# Fitting an antibody Fv to the BRD9 bromodomain

The surface covered by this antibody Fv lay on the bromodomain of human bromodomain-containing protein 9 (BRD9). It combined a stretch of loop, offering aromatic rings and exposed backbone, with neighbouring helices bearing hydrophobic and positively charged side chains. All structures and outcomes described here were computed, and none was measured in an experiment.

Target sequence: NESTPIQQLLEHFLRQLQRKDPHGFFAFPVTDAIAPGYSMIIKHPMDFGTMKDKIVANEYKSVTEFKADFKLMCDNAMTYNRPDTVYYKLAKKILHAGFKMMSKQ

Starting design: VH: QITLKESGPTLVKPTQTLTLTCSFSGFSLSTGDVGVGWIRQPPGKALEWLALILDPNVKAHTTSLKTRLTISKDTSKNQVVLTMTNMDPVDTATYYCARSYLDDDDSLSGFNIWGQGTTVTVSS VL: ELVLTQPPSVSAAPGQKVTISCSGSSSKLGFSLVSWYQQLPGTAPKLLIYDSDKRPSGIPDRFSGSKSGTSATLGITGLQTGDEADYYCGTVDFGLRYGVFGGGTELTVL

Predicted complex (target, then binder):
């Protein structure tokens, strides 16, 4: 029931990262119904919801692992989508801002 | 100059399927920073959010009508199509299409340019 | 699901200021950006405010928006008789794949 110090830190980071996505574009997993051919192109999907579940399940053993999933989520968006799309532009923006935010702590 | 125009039947019978087309000019859905949505307004009543599509194929629908609504695009024709099944007299309304875009800060603008609307009456 | 609640009507004299509230039914509105629309009688709506506090080009600065927690506010100063209209707030959530408008507020300039 009581969260560990790393879980508390990662929940703080996740809240701050999600504030950069106020319309929820990255809140839940991308499905092939929304993005045709997605599962053929993206082998390791990731999203903020999955990251939250992993924090709760204590699956992150370090901040480095959490940062890797955040980067994976953003990289997937920039791999699947063209550069002029909402997903690509937002992913690029929050990847940079998110790593900068997390490095200050 | 950016314009949008709604077209489709003005009279449909209960249970029929309504298909409305939004034809637009002055922008393209092939750029991923623009979307087109649909809004309706029953006579004398509030606006009702219906659906929105962004490139590449990101869609949102009003929850109450999600099972009845389909939104699709034909980028080459500069058209967005709304299909609504099982029409009922309560669906009588003016139907608008409208554009949304990402601004320079990558914020979604809401519906910034609207068509003039088309009135659809559902009656026996 | 998020419901946006607005007062049904507000009124004030020419030259005065009014505010119109838009209250969310859940804490999700605290992360969502709000847009405001003006609908003059017999016309299509017009965007006044987006991103909770940004004005599109051509909208006078006497229209302003703000958001705090689950509540958003449209402010109109220097009221004119031409401001008599219905005003709507709205938002979209792409995680949950839906959008919504508030019920609208009728502004009367007395």
């Amino acid at each position: 029931n009581e969260s560990t110090p790393i879980q508390q830190l990662l929940e703080h980071f996740l809240r701050q990262l999600q504030r950069k996505d106020p319309h929820g574009f990255f809140a839940f997993p991308v499905t092939d119904a929304i993005a045709p051919g997605y599962s053929m192109i993206i082998k390791h999907p990731m999203d903020f919801g999955t990251m939250k579940d992993k924090i709760v399940a204590n699956e992150y053993k370090s901040v480095t692992e959490f940062k890797a999933d955040f980067k994976l989520m953003c990289d997937n968006a920039m791999t699947y989508n063209r550069p002029d799309t909402v997903y690509y532009k937002l992913a690029k923006k929050i990847l940079h801002a998110g790593f900068k935010m997390m490095s200050k702590q | 100059q950016i314009t949008l125009k709604e077209s489709g039947p003005t009279l449909v019978k209960p249970t029929q399927t309504l298909t409305l087309t939004c034809s637009f000019s002055g922008f393209s859905l092939s750029t991923g920073d623009v979307g087109v949505g649909w809004i309706r307004q029953p006579p004398g009543k509030a606006l009702e959010w219906l659906a929105l599509i962004l490139d590449p194929n990101v869609k949102a629908h009003t929850t109450s009508l999600k099972t009845r609504l389909t939104i699709s695009k034909d980028t080459s024709k500069n058209q967005v199509v709304l299909t609504m099944t099982n029409m009922d007299p309560v669906d009588t309304a003016t139907y608008y299409c409208a554009r949304s875009y990402l601004d320079d800060d990558d914020s979604l603008s809401g519906f910034n340019i609207w068509g003039q609307g088309t009135t659809v009456t559902v009656s026996s | 699901e998020l419901v946006l609640t607005q007062p049904p009507s507000v009124s004030a004299a020419p030259g005065q200021k009014v505010t119109i509230s838009c209250s969310g039914s859940s804490s999700k509105l605290g992360f969502s950006l709000v847009s405001w629309y003006q609908q003059l009688p017999g016309t299509a709506p017009k965007l006044l405010i987006y991103d909770s506090d940004k004005r599109p080009s051509g909208i006078p600065d006497r229209f302003s928006g703000s958001k705090s927690g689950t509540s958003a506010t449209l402010g109109i100063t220097g009221l004119q008789t031409g401001d008599e209209a219905d005003y709507y707030c709205g938002t979209v959530d792409f995680g949950l794949r839906y959008g919504v408008f508030g019920g609208g507020t009728e502004l009367t300039v007395l």

Binder residues carry the prefix VH (heavy chain) or VL (light chain), and residues without a prefix belong to the target. Numbering runs sequentially along each chain rather than following an antibody scheme.

At the start, the antibody's CDR-L3 loop lay along the target loop, hydrogen bonding with H23 and G24 and resting against F25, F28 and I34. CDR-L1 covered R19, P22 and H23, while the heavy chain mainly engaged the stretch from R82 to K93. Each candidate was built from, and compared with, the best design so far, called the template.

## Candidate 1: VH L102V + VH D103G + VH N112D + VL L33F

This candidate ranked lower than the starting design, which remained the template. VH L102 had rested on V86 and VL L33 on P22 and H23, while the other positions lacked steady contacts. The altered Fv could not be placed reliably, so its contacts offered no explanation.

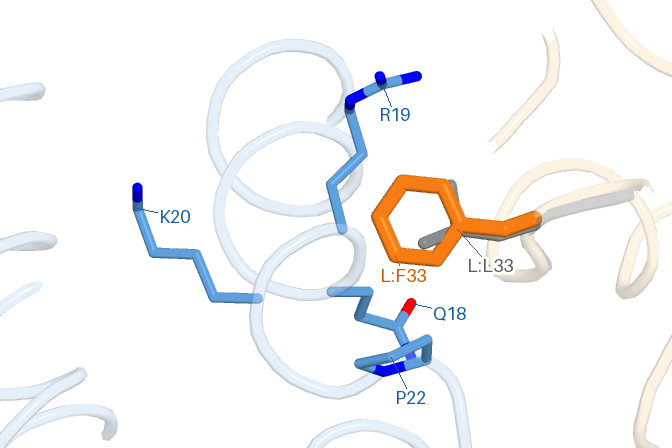
VL L33F near Q18, R19, K20 and P22, with the earlier binder overlaid on the new pose, the old side chain gray, the new one orange and target residues blue. Here and below, any dashes link polar atoms that lie close in one sampled model; the description keeps to bonds found in a majority of the models.

## Candidate 2: VH L102V + VL L29F + VL F31L + VL D93N

These substitutions were predicted to be advantageous and formed the new template. The pose shifted: the shorter VH V102 lay against H23 and F25 instead of V86, and VL L31 met F28 where phenylalanine had met R19. VL F29 made no steady contact, and VL N93, like the aspartate before it, only grazed the loop.

R19 acquired a salt bridge with VL D53 and a backbone hydrogen bond with VL D51, and VH S107 reached P22. Contacts of VH V58 with Y87, VH D105 with K93 and VL L33 with H23 disappeared. Smaller hydrophobic side chains may have let the Fv settle around the aromatic loop, though no substitution was isolated.

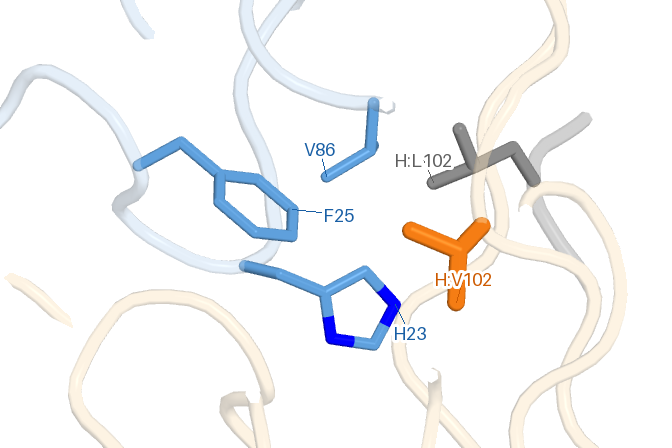
VH L102V in overlay, with H23, F25 and V86.

## Candidate 3: VH G32P + VL S52N + VL V92T

The combination ranked worse and was dropped. VH G32 had skimmed V86, whereas proline leaned on T85 in a shifted pose, and VH D33 gained contacts with T85 and V86. VL T92 lacked the backbone hydrogen bond that valine had made to H23, and VL position 52 stayed out of contact. VH V102 also left H23, and VH L54 left F25 and V86, suggesting that the gains did not repay a looser hold on the loop.

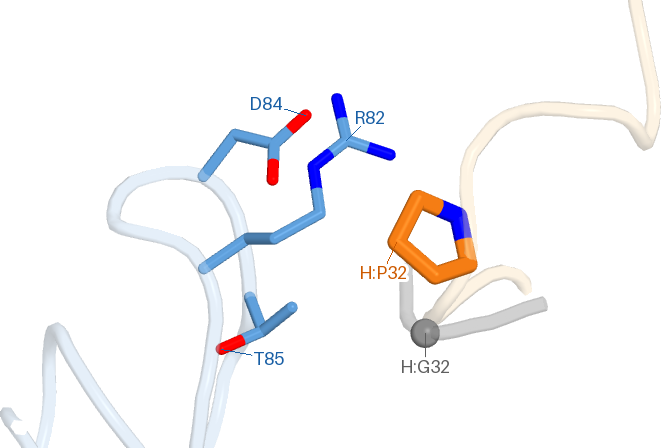
VH G32P in overlay, with R82, D84 and T85.

## Candidate 4: VH V102F + VH D104G + VL G95M

This set was predicted to be severely damaging, and the template stood. VH V102 had fitted against H23 and F25, VH D104 had brushed K93, and VL G95 had bonded to H23 backbone to backbone. No dependable pose emerged. Added bulk beside the loop was a plausible cause, since glycine allows a particularly close approach.

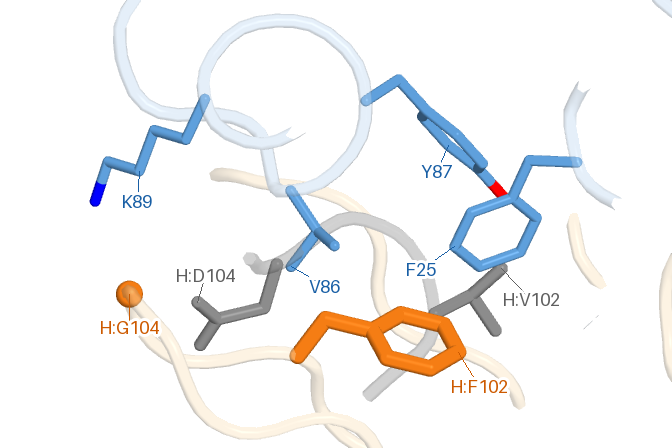
VH V102F + VH D104G in overlay, with F25, V86, Y87 and K89.

## Candidate 5: VH D103G + VL L33Y + VL K54E + VL V92Y

The candidate ranked far lower and was discarded. It removed the salt bridge from VH D103 to K93 and placed tyrosines where VL L33 had touched P22 and VL V92 had bonded to H23. Replacing VL K54 should have eased repulsion from R19, but the new arrangement was too uncertain to show this.

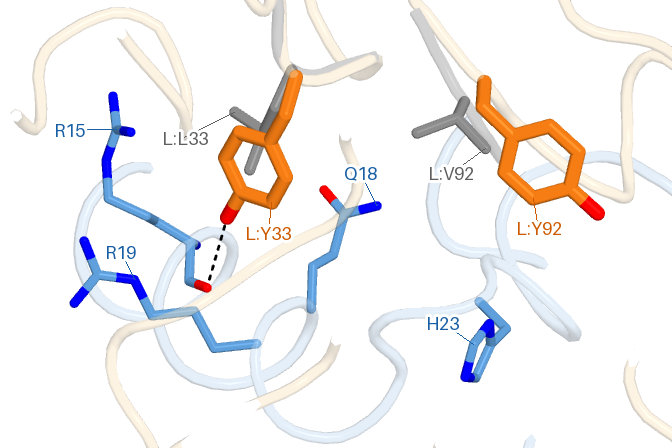
VL L33Y + VL V92Y in overlay, with R15, Q18, R19 and H23.

## Candidate 6: VL N93T + VL R97I

This pair was predicted to bind much more weakly and was not kept. VL N93 had only skirted P22 and H23, but VL R97 had hydrogen bonded to Y87. Isoleucine has neither arginine's reach nor its side-chain donors, which made that substitution the likelier cause, although no trustworthy pose confirmed it.

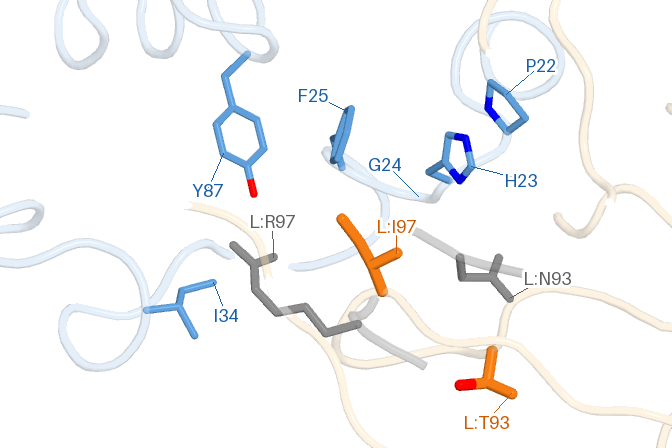
VL R97I + VL N93T beside P22, H23, G24, F25, I34 and Y87.

## Candidate 7: VH V102W + VH S107F

The pair was predicted to be tolerated, ranking about level with the template, which was retained. VH W102 kept valine's contacts with H23 and F25 and added V86, while VH F107 kept P22 and added L90. CDR-H2 also gained contacts with I34, P36 and Y87. However, VL D51 and VL D53 released R19, so extra packing may have been offset by lost polar interactions.

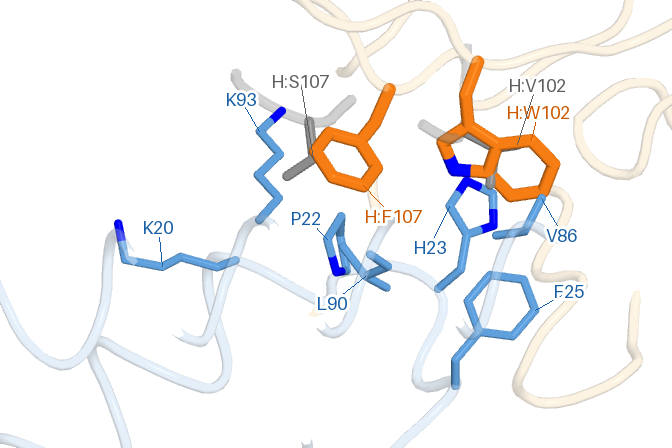
VH V102W + VH S107F among P22, H23, F25, V86 and L90.

## Candidate 8: VH V102L + VL L31F + VL N93D

Restoring these starting residues ranked worse, leaving the template unchanged. The smaller side chains had met H23, F25 and F28, while their replacements could not be confidently located. Because VL F29 remained, the result implied that the earlier gain depended on at least one of the reversed substitutions.

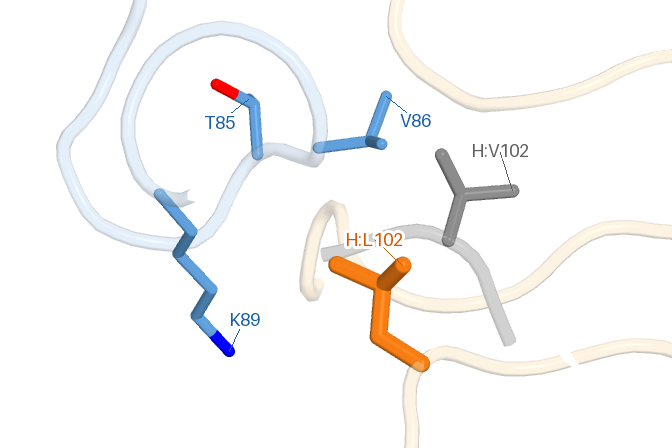
VH V102L in overlay, with T85, V86 and K89.

## Candidate 9: VL S52N + VL K54E + VL Y98G

A far lower ranking ruled this candidate out. Neither VL S52 nor VL Y98 had steadily touched the target, and VL K54 had sat near the like-charged R19. Those contacts did not explain the drop, and the new pose was unresolved. Exchanging tyrosine for glycine may have removed internal support for CDR-L3.

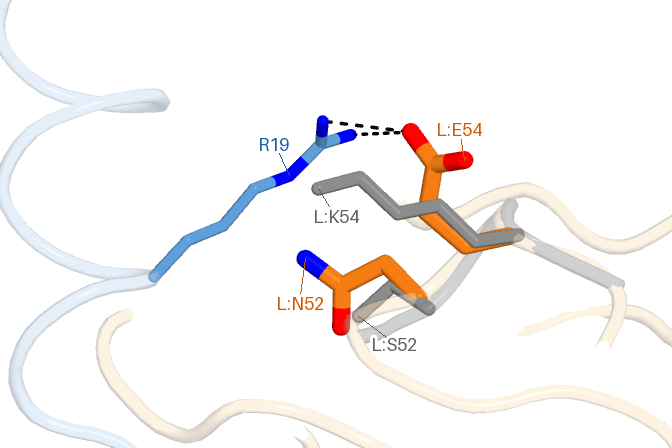
VL K54E + VL S52N in overlay, with R19.

## Candidate 10: VH V58F + VH D103Q + VL G95I

Weaker binding was predicted, and the template was kept. VH F58 pressed on F25 and Y87, which valine had hardly reached, but neutral VH Q103 lost the salt bridge to K93. VL I95 lay against F28 and no longer made glycine's backbone bond to H23. As the Fv shifted, it gained contacts with T85, V86 and K89, while VH V102 and VH S107 left the loop. Again, contacts elsewhere seemed a poor exchange for those around H23.

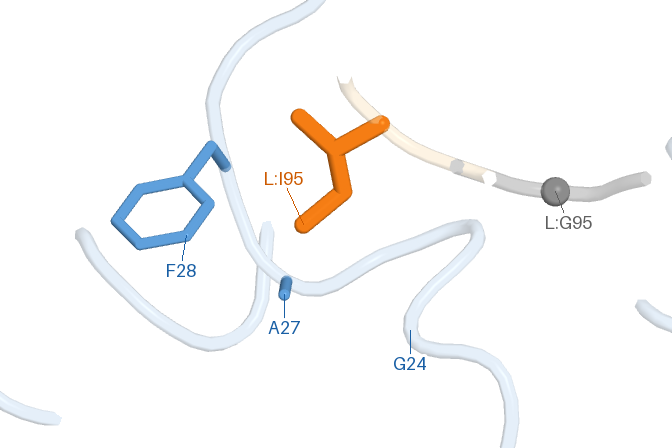
VL G95I in overlay, with G24, A27 and F28.

## Candidate 11: VH V102Y + VH L108D + VL F29L + VL K54E

These substitutions were predicted to be damaging and were set aside. VH V102 had covered H23 and F25, and VH L108 had made a backbone hydrogen bond to H23. VL K54 had neighboured R19, and VL F29 had no steady partner. More polar side chains near H23 might have been unfavorable, but without a reliable pose the cause remained open.

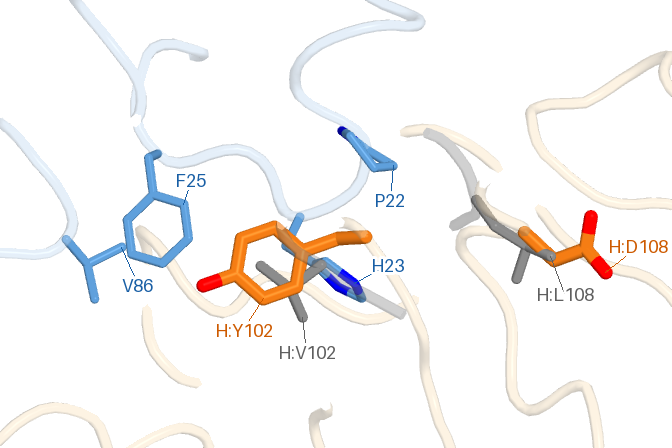
VH V102Y + VH L108D in overlay, with P22, H23, F25 and V86.

## Candidate 12: VL L33F + VL K54E + VL P56L

This candidate ranked higher and became the template. VL F33 spread across R19 and P22, where leucine had covered only P22, and VL E54 turned a like-charge encounter with R19 into a salt bridge. VL position 56 remained out of contact. The contact of VH L54 with F25 and the bond from VL D51 to R19 were lost.

A broad ring and a complementary charge plausibly suited the arginine. Both substitutions had appeared in lower-ranking candidates, however, so their companions evidently mattered.

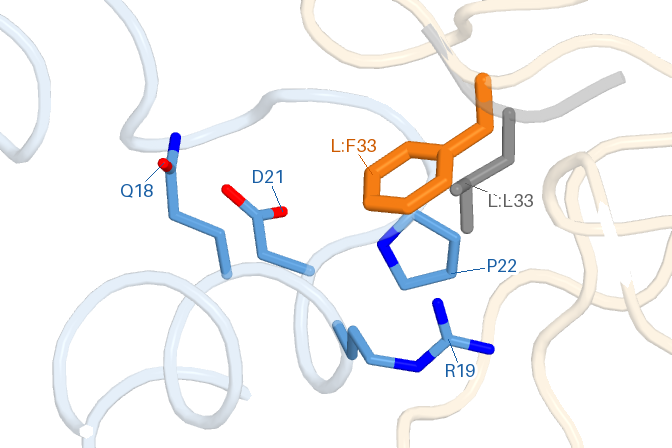
VL L33F beside Q18, R19, D21 and P22.

## Candidate 13: VH L54K + VL F94L

The pair ranked far worse and was rejected. VH L54 had rested on V86, while VL F94 had lain against H23 and F25 and made a backbone hydrogen bond to H23. The new complex had no well-defined arrangement. A charge beside hydrophobic V86, the loss of an aromatic ring against the loop, or both could have been responsible.

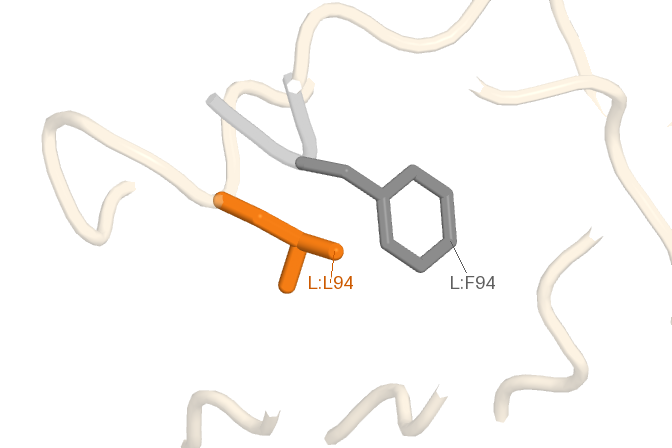
VL F94L in overlay, with no target residue drawn.

## Candidate 14: VH D103G + VH L108R

This Fv was predicted to bind more tightly and took over as the template. VH D103 had by then lost steady contact with the target, and glycine only brushed V86. VH R108 preserved leucine's backbone hydrogen bond to H23.

Elsewhere, VL K28 reached F28 and VL F33 reached Q18, while VH D105 lost a salt bridge to K93, and packing of VH S109 against P22 and VL V92 against H23 lapsed. Direct contacts did not explain the gain, though a more flexible, less acidic CDR-H3 may have helped the light chain settle.

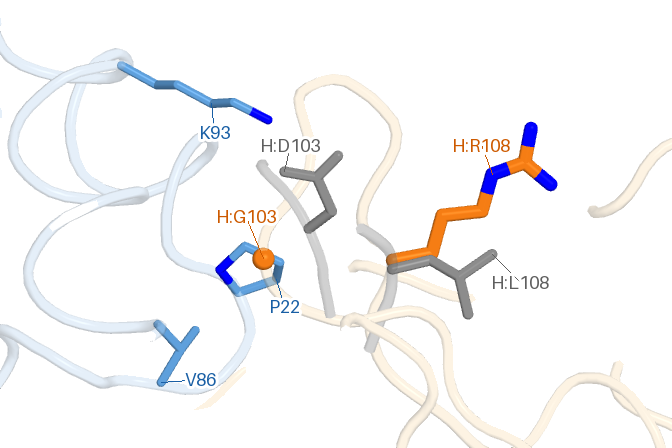
VH L108R + VH D103G near P22, V86 and K93.

## Candidate 15: VL L31V + VL E54N + VL L96I + VL R97N

The prediction for this set was strongly damaging, so the template stayed. VL L31 had covered A27 and F28, VL E54 had paired with R19, VL L96 had covered G24 and F28, and VL R97 had engaged I34 and Y87. No credible pose remained. Lost charge, shorter reach and altered branching could each have contributed.

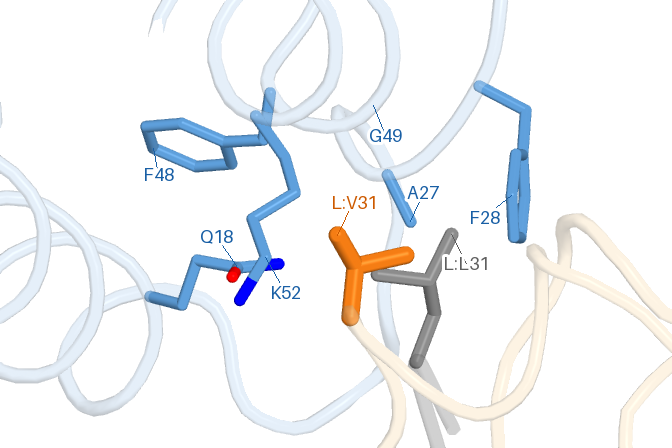
VL L31V with Q18, A27, F28, F48, G49 and K52.

## Candidate 16: VH P56E + VH V102I + VH R108V + VL V92I

This combination ranked lower and was not carried forward. VH I102 still met H23 and F25, VH V108 and VL I92 kept their backbone bonds to H23, and VH position 56 stayed out of contact. The cost may have been indirect: although VL F94 gained a bond to H23, VH Y101 lost its own, VL K28 left F28, and VL F33 left Q18.

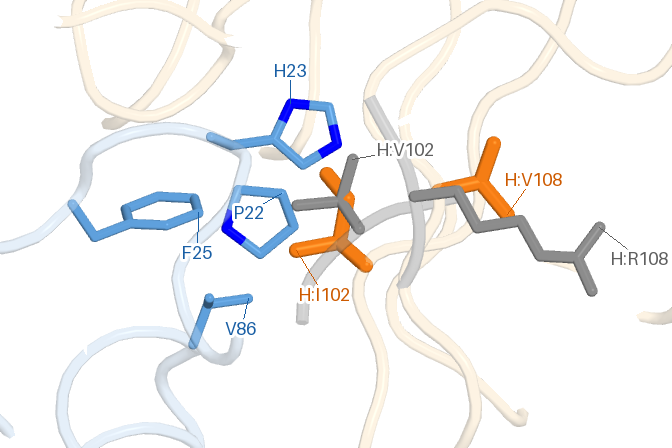
VH V102I + VH R108V beside P22, H23, F25 and V86.

## Candidate 17: VH R108L + VL L31R + VL F33I + VL V92T

Much weaker binding was predicted, and the template held. VH R108 and VL V92 had made backbone bonds to H23, VL L31 had covered A27 and F28, and VL F33 had spanned Q18, R19 and P22. The new placement was uncertain, but putting a charge on a hydrophobic patch and removing the broad ring were both plausible liabilities.

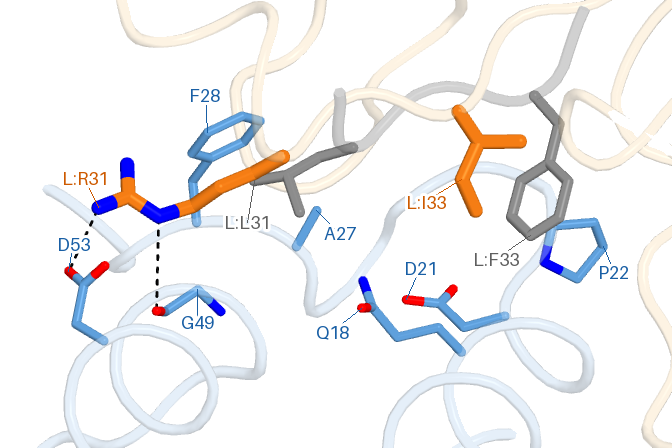
VL L31R + VL F33I with Q18, D21, P22, A27 and F28.

## The final design

Candidate 14 was the best overall and ranked far better than the start, with a moderately confident predicted interface. It carried VH L102V + VH D103G + VH L108R and VL L29F + VL F31L + VL L33F + VL K54E + VL P56L + VL D93N.

Final sequence: VH: QITLKESGPTLVKPTQTLTLTCSFSGFSLSTGDVGVGWIRQPPGKALEWLALILDPNVKAHTTSLKTRLTISKDTSKNQVVLTMTNMDPVDTATYYCARSYVGDDDSRSGFNIWGQGTTVTVSS VL: ELVLTQPPSVSAAPGQKVTISCSGSSSKFGLSFVSWYQQLPGTAPKLLIYDSDERLSGIPDRFSGSKSGTSATLGITGLQTGDEADYYCGTVNFGLRYGVFGGGTELTVL

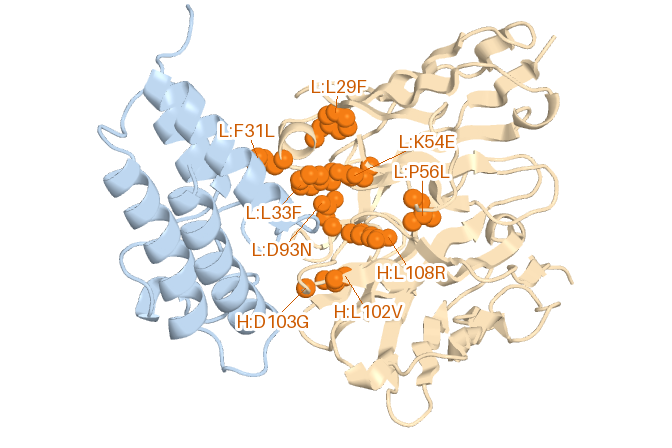
The final complex, with the target pale blue, the binder pale orange and side chains that differ from the start shown as orange spheres.

## What this target wants from a binder

The predictions favored a close hold on the loop around H23. VH S100 hydrogen bonded to that histidine, alongside backbone bonds involving VH Y101, VH R108, VL V92 and VL G95. Hydrophobic packing surrounded this network, with aromatic VL F94 and compact VH V102 on H23 and F25, leucines at VL 31 and VL 96 on F28, and VH L54 on V86. Size alone did not govern VH 102, since tryptophan was tolerated there alongside VH S107F.

At the edges, the predictions favored acidic side chains at VL 53 and VL 54 facing R19, phenylalanine at VL 33 across Q18, R19 and P22, and the long VL R97 reaching I34 and Y87.

They disfavored candidates that enlarged VL G95, replaced VL V92, VL F94 or VL R97, put charges on the hydrophobic contacts at VH 54 or VL 31, or traded contacts around H23 for packing elsewhere. Because substitutions always came in groups, these preferences were inferences about combinations, and no single substitution was shown to be decisive.